Biochemist: The target is a bromodomain-containing protein, with this sequence: MPTLEALYRQDPESLPFRQPVDPMLLGIPDYFDIVKKPMDLSTIKRKLDTGQYQEPWQYVEDIWVMFNNAWIYNRKTSRVYKYCSKLAEVFELEIDPVMVSLGYCCGRKVRLKGREGGEMEGC

The starting design is a 93-residue minibinder: SLSLEEMARAFMEAAPEVLEEAGRLAEERLGRPVRSIDEVVDYIRRMSRDPRVPDHLRRNLRWDLRIAWAKGDHRRAAEAIVDFMERAERERQ

Co-folded model of the target and the binder:
Amino acid sequence: MPTLEALYRQDPESLPFRQPVDPMLLGIPDYFDIVKKPMDLSTIKRKLDTGQYQEPWQYVEDIWVMFNNAWIYNRKTSRVYKYCSKLAEVFELEIDPVMVSLGYCCGRKVRLKGREGGEMEGC
Amino acid sequence: SLSLEEMARAFMEAAPEVLEEAGRLAEERLGRPVRSIDEVVDYIRRMSRDPRVPDHLRRNLRWDLRIAWAKGDHRRAAEAIVDFMERAERERQ
């Protein structure tokens, strides 16, 4: 998946996201009180490799769960927060062509991003 | 590309259930009524331009609306809008 590879290529920004957060190892015992659905790049890669995504939006959803976990747990000034924002920027740039190639370019899905919105405009 | 407030407007105009559900959630979570599409759009526009509101709140709402649109998930759209309003308000204070 090219968007996942693009995230992995970000060094150092992807490094905190390449494995599940281990709260005991990191000394952050409140992590699971705040983050209810842990997610990381290795888990997403495994789900891709084992066919656990039925539709493209499920993959995008897990990517965004990973980002949001980092944004809600970490302070805005922290390294992890800033790295997360860089990954999100990269992901946003890469995802548009992938969504089009997977068929989300039909009128309803693509037109929301254009000048004419609405579910009532068909493909 | 379409601005965040334009996406929200387009969704609420296409699916009136979104505003209806957002109104229920806003009363419950914010203690305030949400009465019109224009009210929501104006709020999102103002918060999108407020430097105290972190960029990730706008990114979250934009992606939640895109996913909700693709799935036809009106409840998810309403929850995303109200969550944005709640969190943006906290950051502004």

Where do they meet?

Structural biologist: All structures and outcomes here are computed predictions rather than measurements. Binder helix 4 supplies most of the interface. Its H56 lies against target W71 and Y81, its N60 hydrogen-bonds to target W64 and N68, and its W63 rests among target V60, W64, E92 and I95. Around them, binder R59, R66, R76 and E91 form salt bridges with target E92, D96, E61 and K76, respectively.

Biochemist: The first step mutates the binder in helix 4. What does N60L do?

Structural biologist: It is predicted to boost binding and becomes the parent, the design that later mutations build on. Leucine gives up asparagine's hydrogen bonds and nestles against target W64, N68 and W71, suggesting that these tryptophans favor a nonpolar neighbor. The binder also shifts, and its R87 gains a hydrogen bond to target N68.

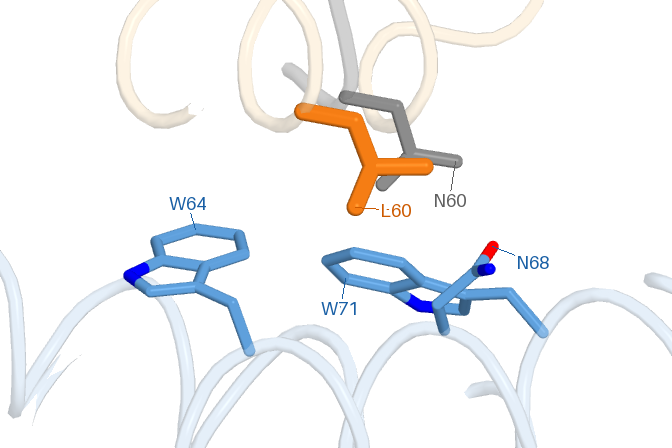
N60L beside target W64, N68 and W71, with the old side chain gray, the new one orange and target residues blue. In every panel, a dashed line is a polar contact in that particular model; the text counts only contacts that most of the models share.

Biochemist: What about A14N, in helix 1?

Structural biologist: Predicted binding is about the same, so the parent stays. Alanine has no lasting target contact, and asparagine only grazes target R115, probably too peripheral a touch to matter.

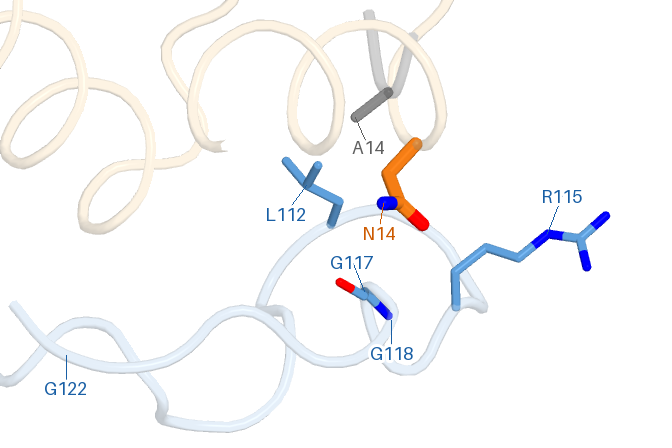
A14N with target L112, R115 and G118.

Biochemist: How does R59P fare in helix 4?

Structural biologist: It underperforms in silico. Arginine lies along target W64 and pairs with target E92, while proline keeps only the W64 contact. The binder moves, and its E91 loses the salt bridge to target K76. Lost charge pairing and proline's strain on a helix could both contribute.

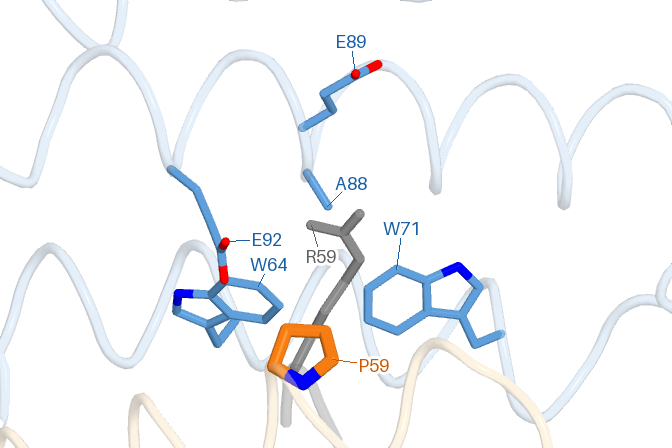
R59P with target W64 and E92.

Biochemist: And W63Y, one turn along?

Structural biologist: It performs about like the parent in silico and is not kept. Tyrosine retains target V60 and W64, loses I95, and moves its hydrogen bond from target E92 to E61 as the binder resettles. Either aromatic residue seems able to cover this patch while reaching an acid.

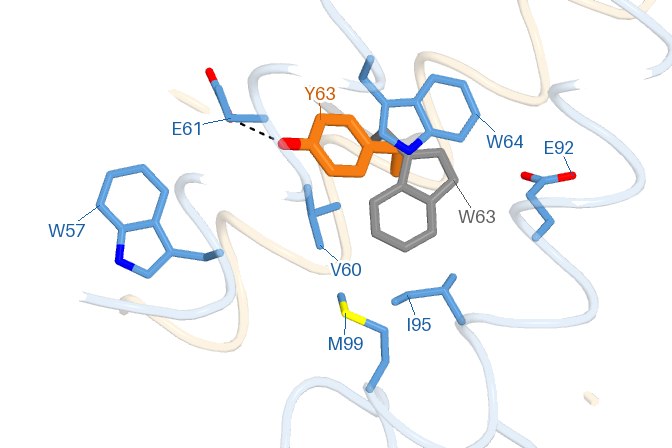
W63Y among target V60, E61, W64, E92 and I95.

Biochemist: What happens with R66M, also in helix 4?

Structural biologist: That makes a poorer predicted binder. The salt bridge to target D96 gives way to contact with target M99. Binder W63 also reaches target F91, but the added nonpolar packing apparently cannot replace the charge pair.

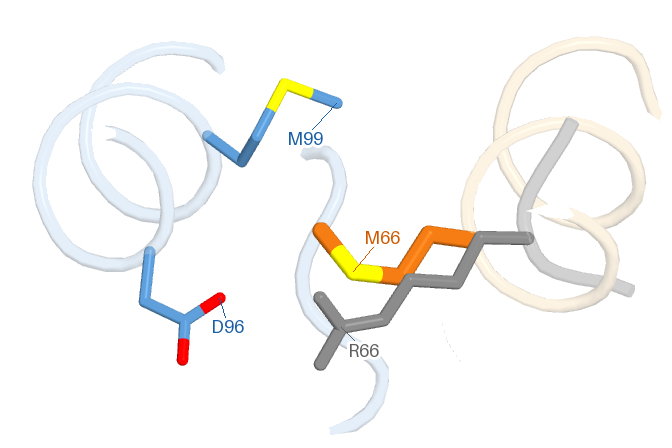
R66M with target D96 and M99.

Biochemist: Over in helix 5, what does R87P do?

Structural biologist: It is predicted to diminish binding. Arginine hydrogen-bonds to target N68, which proline's side chain cannot do, and proline may distort the helix. The variant cannot be placed reliably on the target, so its contacts are unknown.

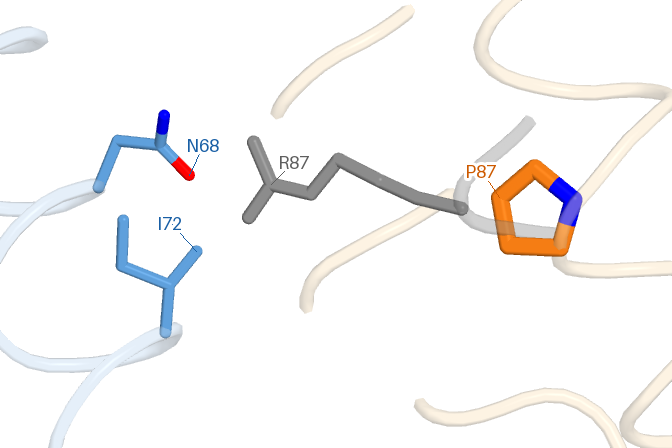
R87P with target N68 and I72.

Biochemist: How about H56Y+A70M, toward opposite ends of helix 4?

Structural biologist: Together they leave predicted binding about level, and neither is kept. Tyrosine still lies against target W71 and Y81 but lacks histidine's hydrogen bond to Y81. Methionine extends alanine's contact with target Y104 to W57 and M99. The binder shifts, and its E91 parts from target K76. Gains and losses may cancel, but this step cannot separate them.

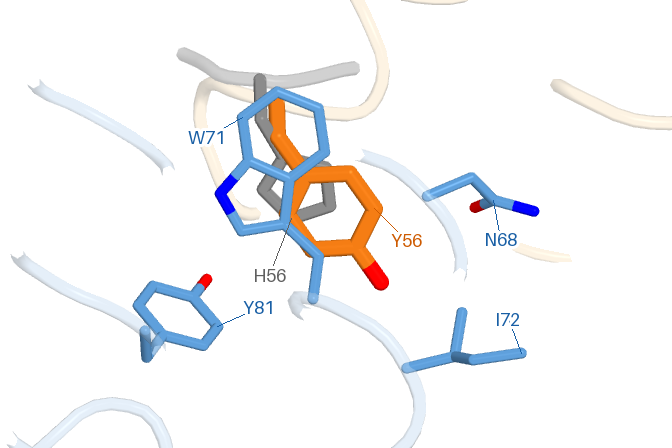
H56Y with target W71 and Y81.

Biochemist: What comes of reversing a helix 4 charge with K71E?

Structural biologist: The variant underperforms in silico. Lysine lightly touches target E61, whereas glutamate puts a negative charge beside that acid, and the binder repositions. Repulsion is the likely cause.

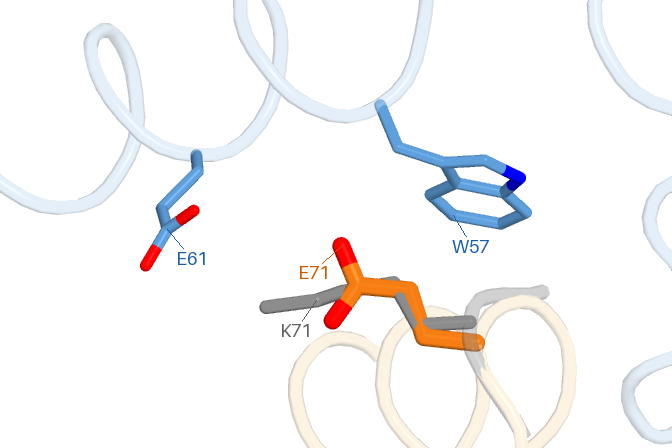
K71E with target W57 and E61.

Biochemist: And the opposite reversal in helix 5, E91R?

Structural biologist: It is a poorer predicted binder. Glutamate pairs with target K76, but arginine finds no stable partner. The binder moves, and its R87 loses the hydrogen bond to target N68. Since H56Y+A70M loses the same salt bridge without a net penalty, the positive charge or the wider rearrangement may matter too.

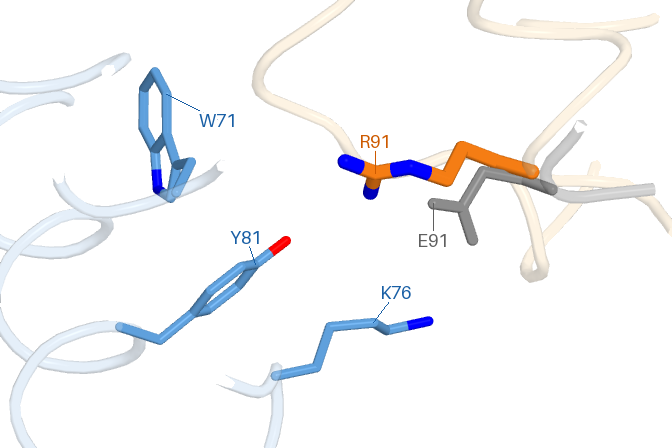
E91R with target W71, K76 and Y81.

Biochemist: Back in helix 4, what does L60E do?

Structural biologist: It is predicted to diminish binding sharply. Leucine fits against target W64, N68 and W71, and with glutamate there is no trustworthy arrangement to inspect. Burying a charge between tryptophans would plausibly cost more than burying either leucine or the original neutral asparagine.

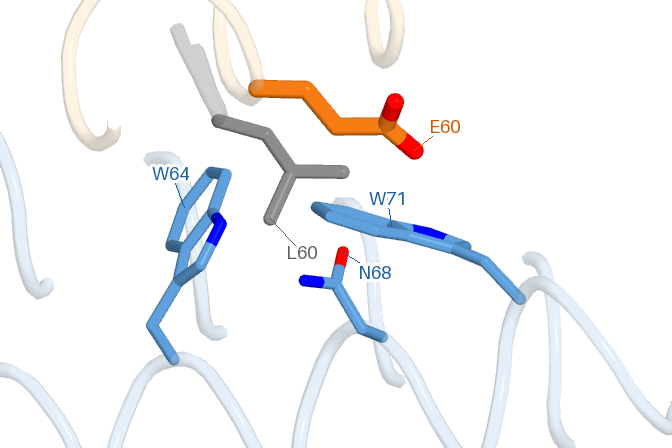
L60E with target W64, N68 and W71.

Biochemist: What about L2P, in the loop at the binder's N terminus?

Structural biologist: Predicted binding hardly changes, and the parent stands. Leucine touches target C106 and G107, while proline meets target M120 in a shifted complex. This end of the chain seems able to trade one contact for another.

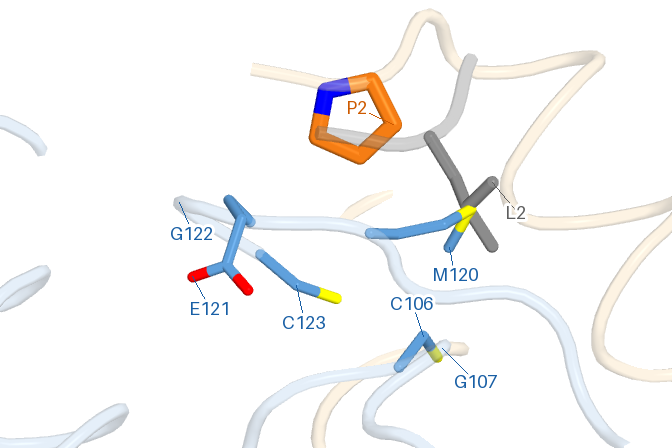
L2P with target C106, G107 and M120.

Biochemist: How does M7E, in helix 1, compare?

Structural biologist: It outperforms the parent in silico by a wide margin and joins N60L in the new parent. Methionine rests on target C106, whereas glutamate has no persistent target contact here. Binder W69 gains contact with target G107, but the contacts do not explain so large an effect.

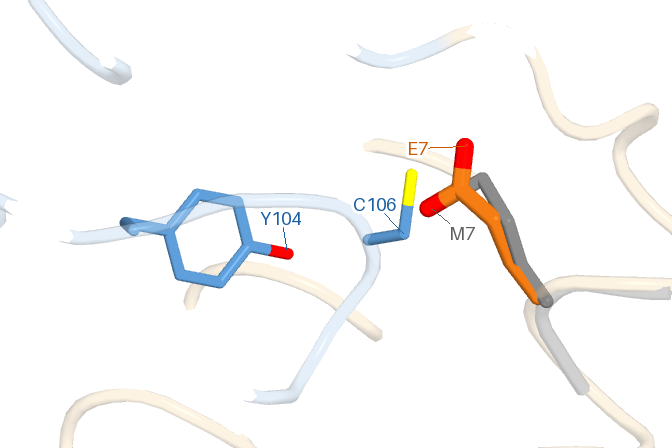
M7E with target Y104 and C106.

Biochemist: On that parent, what does W69L do in helix 4?

Structural biologist: It is a comparable predicted binder and is not carried forward. Tryptophan lies against target G107 and R108 and hydrogen-bonds to the G107 backbone. Leucine merely brushes R108 as the binder shifts, so those loop contacts appear dispensable.

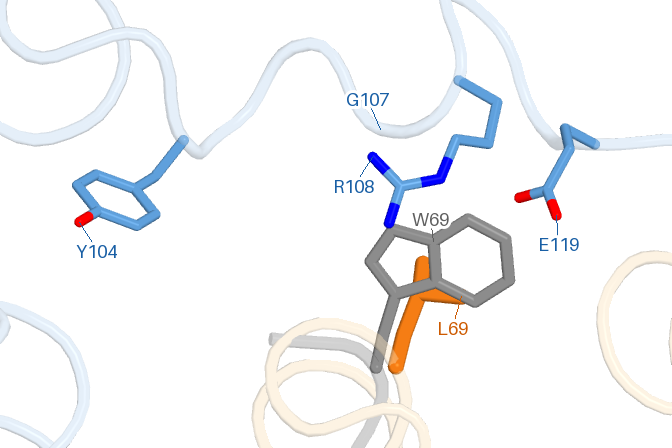
W69L with target G107 and R108.

Biochemist: And changing both positions, with E7Y+W69F?

Structural biologist: The pair is a far poorer predicted binder. Tyrosine reaches target M120 and C123, where glutamate had no regular partner. Phenylalanine also meets M120, replacing tryptophan's hold on target G107 and R108, and the binder moves. The tolerance of W69L casts suspicion on E7Y, though neither mutation is isolated.

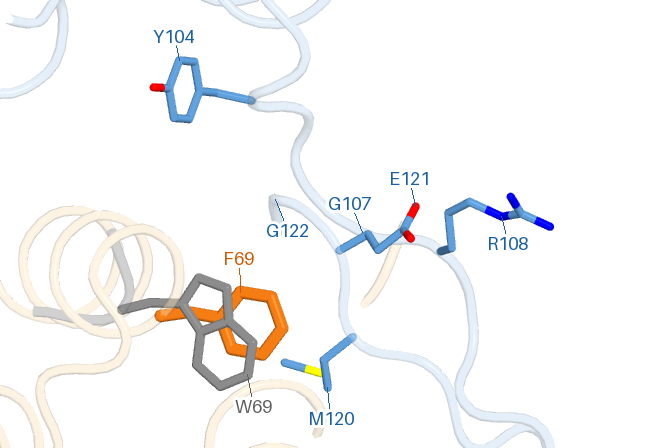
W69F with target G107, R108 and M120.

Biochemist: What does R59N do in helix 4?

Structural biologist: It underperforms severely in silico, and the model offers no dependable placement. Asparagine is short and neutral, so it presumably cannot reproduce arginine's reach across target W64 to the charge of target E92.

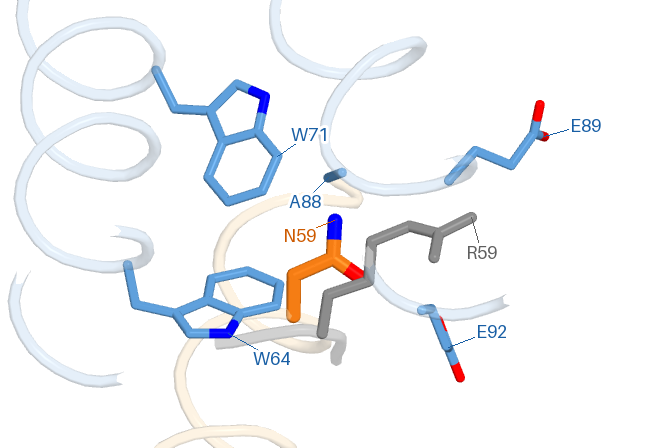
R59N with target W64 and E92.

Biochemist: How about E27L+K71Q, in helices 2 and 4?

Structural biologist: This step is predicted to boost binding greatly, and both mutations enter the parent. Binder position 27 has no sustained target contact before or after. At 71, lysine's packing against target W57 becomes light glutamine contact with target E55, W57, Q58 and E61. Binder R66 and A70 also gain contacts with target C106 and G107, respectively. Helix 4 may sit better against that loop, but neither mutation can take the credit alone.

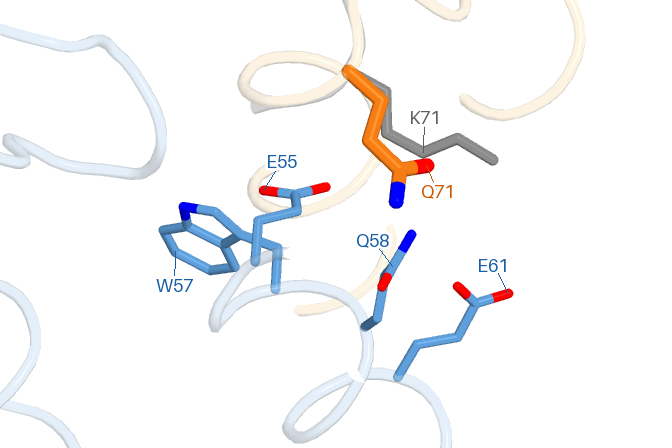
K71Q with target E55, W57, Q58 and E61.

Biochemist: What happens with H56F, early in helix 4?

Structural biologist: It is predicted to diminish binding. Phenylalanine keeps the contacts with target W71 and Y81 but cannot hydrogen-bond to Y81, and binder E91 loses target K76. Tyrosine loses those same interactions without a net penalty, so they may not be the whole explanation. A polar ring could help here, or A70M could have compensated in that pair.

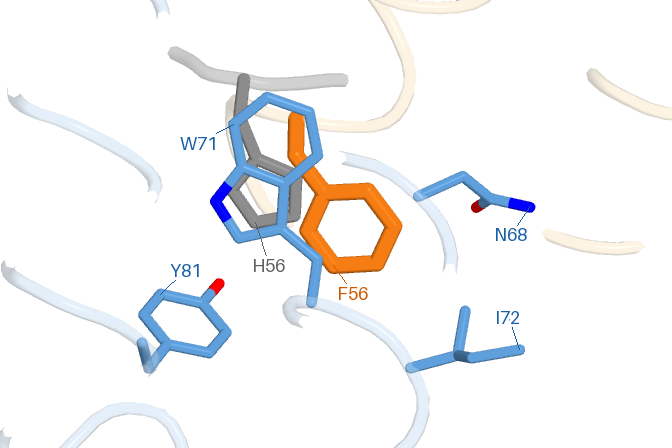
H56F with target W71 and Y81.

Biochemist: And R59G, a turn further on?

Structural biologist: The result is a much poorer predicted binder. Glycine scarcely reaches target W64 and E92, and the salt bridge is gone. As the binder shifts, its H56 leaves target Y81, and its W63 loses target W57 and the hydrogen bond to E92 while picking up D96 and M99. Arginine seems to help position its neighbors, and glycine may also loosen the helix.

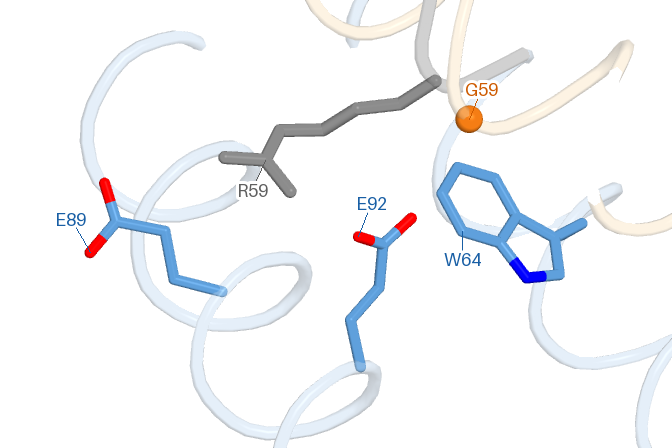
R59G with target W64, E89 and E92.

Biochemist: What does E7V+A70M do, in helices 1 and 4?

Structural biologist: It underperforms heavily in silico. In this parent, binder E7 touches target C106, a contact valine lacks. Methionine keeps alanine's contact with target W57 but trades G107 for M99. The binder moves, its W63 and R66 both lose target W57, and R66 also loses target C106. Crowding at position 70 and removal of the glutamate are both plausible causes.

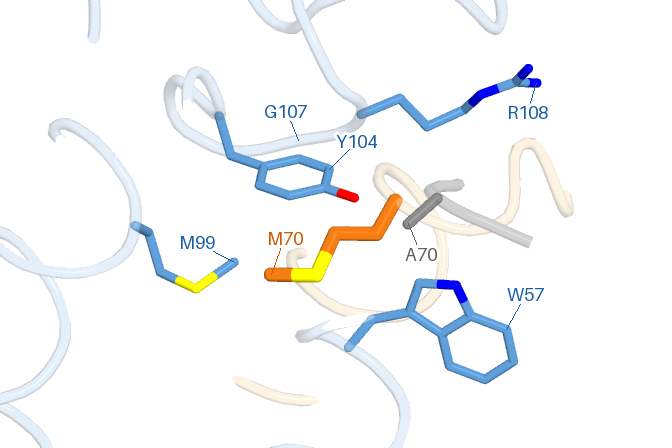
A70M with target W57, M99 and G107.

Biochemist: Which design comes out best overall?

Structural biologist: N60L+M7E+E27L+K71Q, a far better predicted binder than the start, with a confidently modelled interface. Its sequence is: SLSLEEEARAFMEAAPEVLEEAGRLALERLGRPVRSIDEVVDYIRRMSRDPRVPDHLRRLLRWDLRIAWAQGDHRRAAEAIVDFMERAERERQ

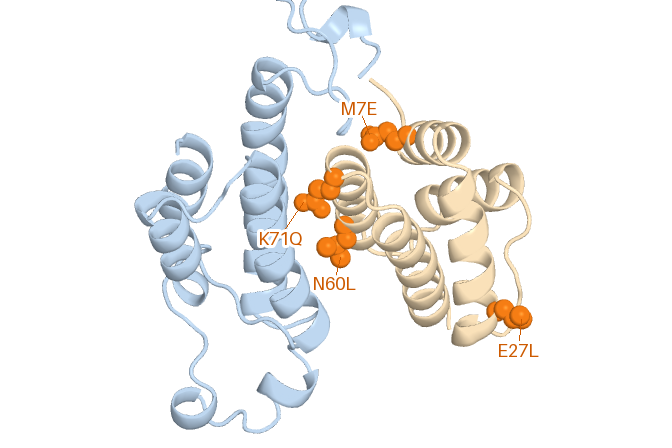
The final complex, with the target pale blue, the binder pale orange and side chains that differ from the start as orange spheres.

Biochemist: So what does this target want from a binder?

Structural biologist: The predictions favor a helix with a nonpolar center and matched charges around it. That means leucine at binder position 60, against target W64 and W71, and tryptophan or tyrosine at 63, over target V60 and W64. Arginine at 59, facing target E92, beats every replacement tried. The predictions also favor keeping binder R66 for target D96, E91 for target K76, R87 for target N68 and H56 for target Y81.

At the binder's edges, they prefer glutamate to methionine at 7, and favor L27 and Q71 as a pair, while positions 2, 14 and 69 tolerate the single mutations tried. They argue against glutamate at 60, an acid at 71 beside target E61, and proline at helical positions 59 and 87. Above all, they caution against giving up a complementary charge, even when new nonpolar contacts appear in its place.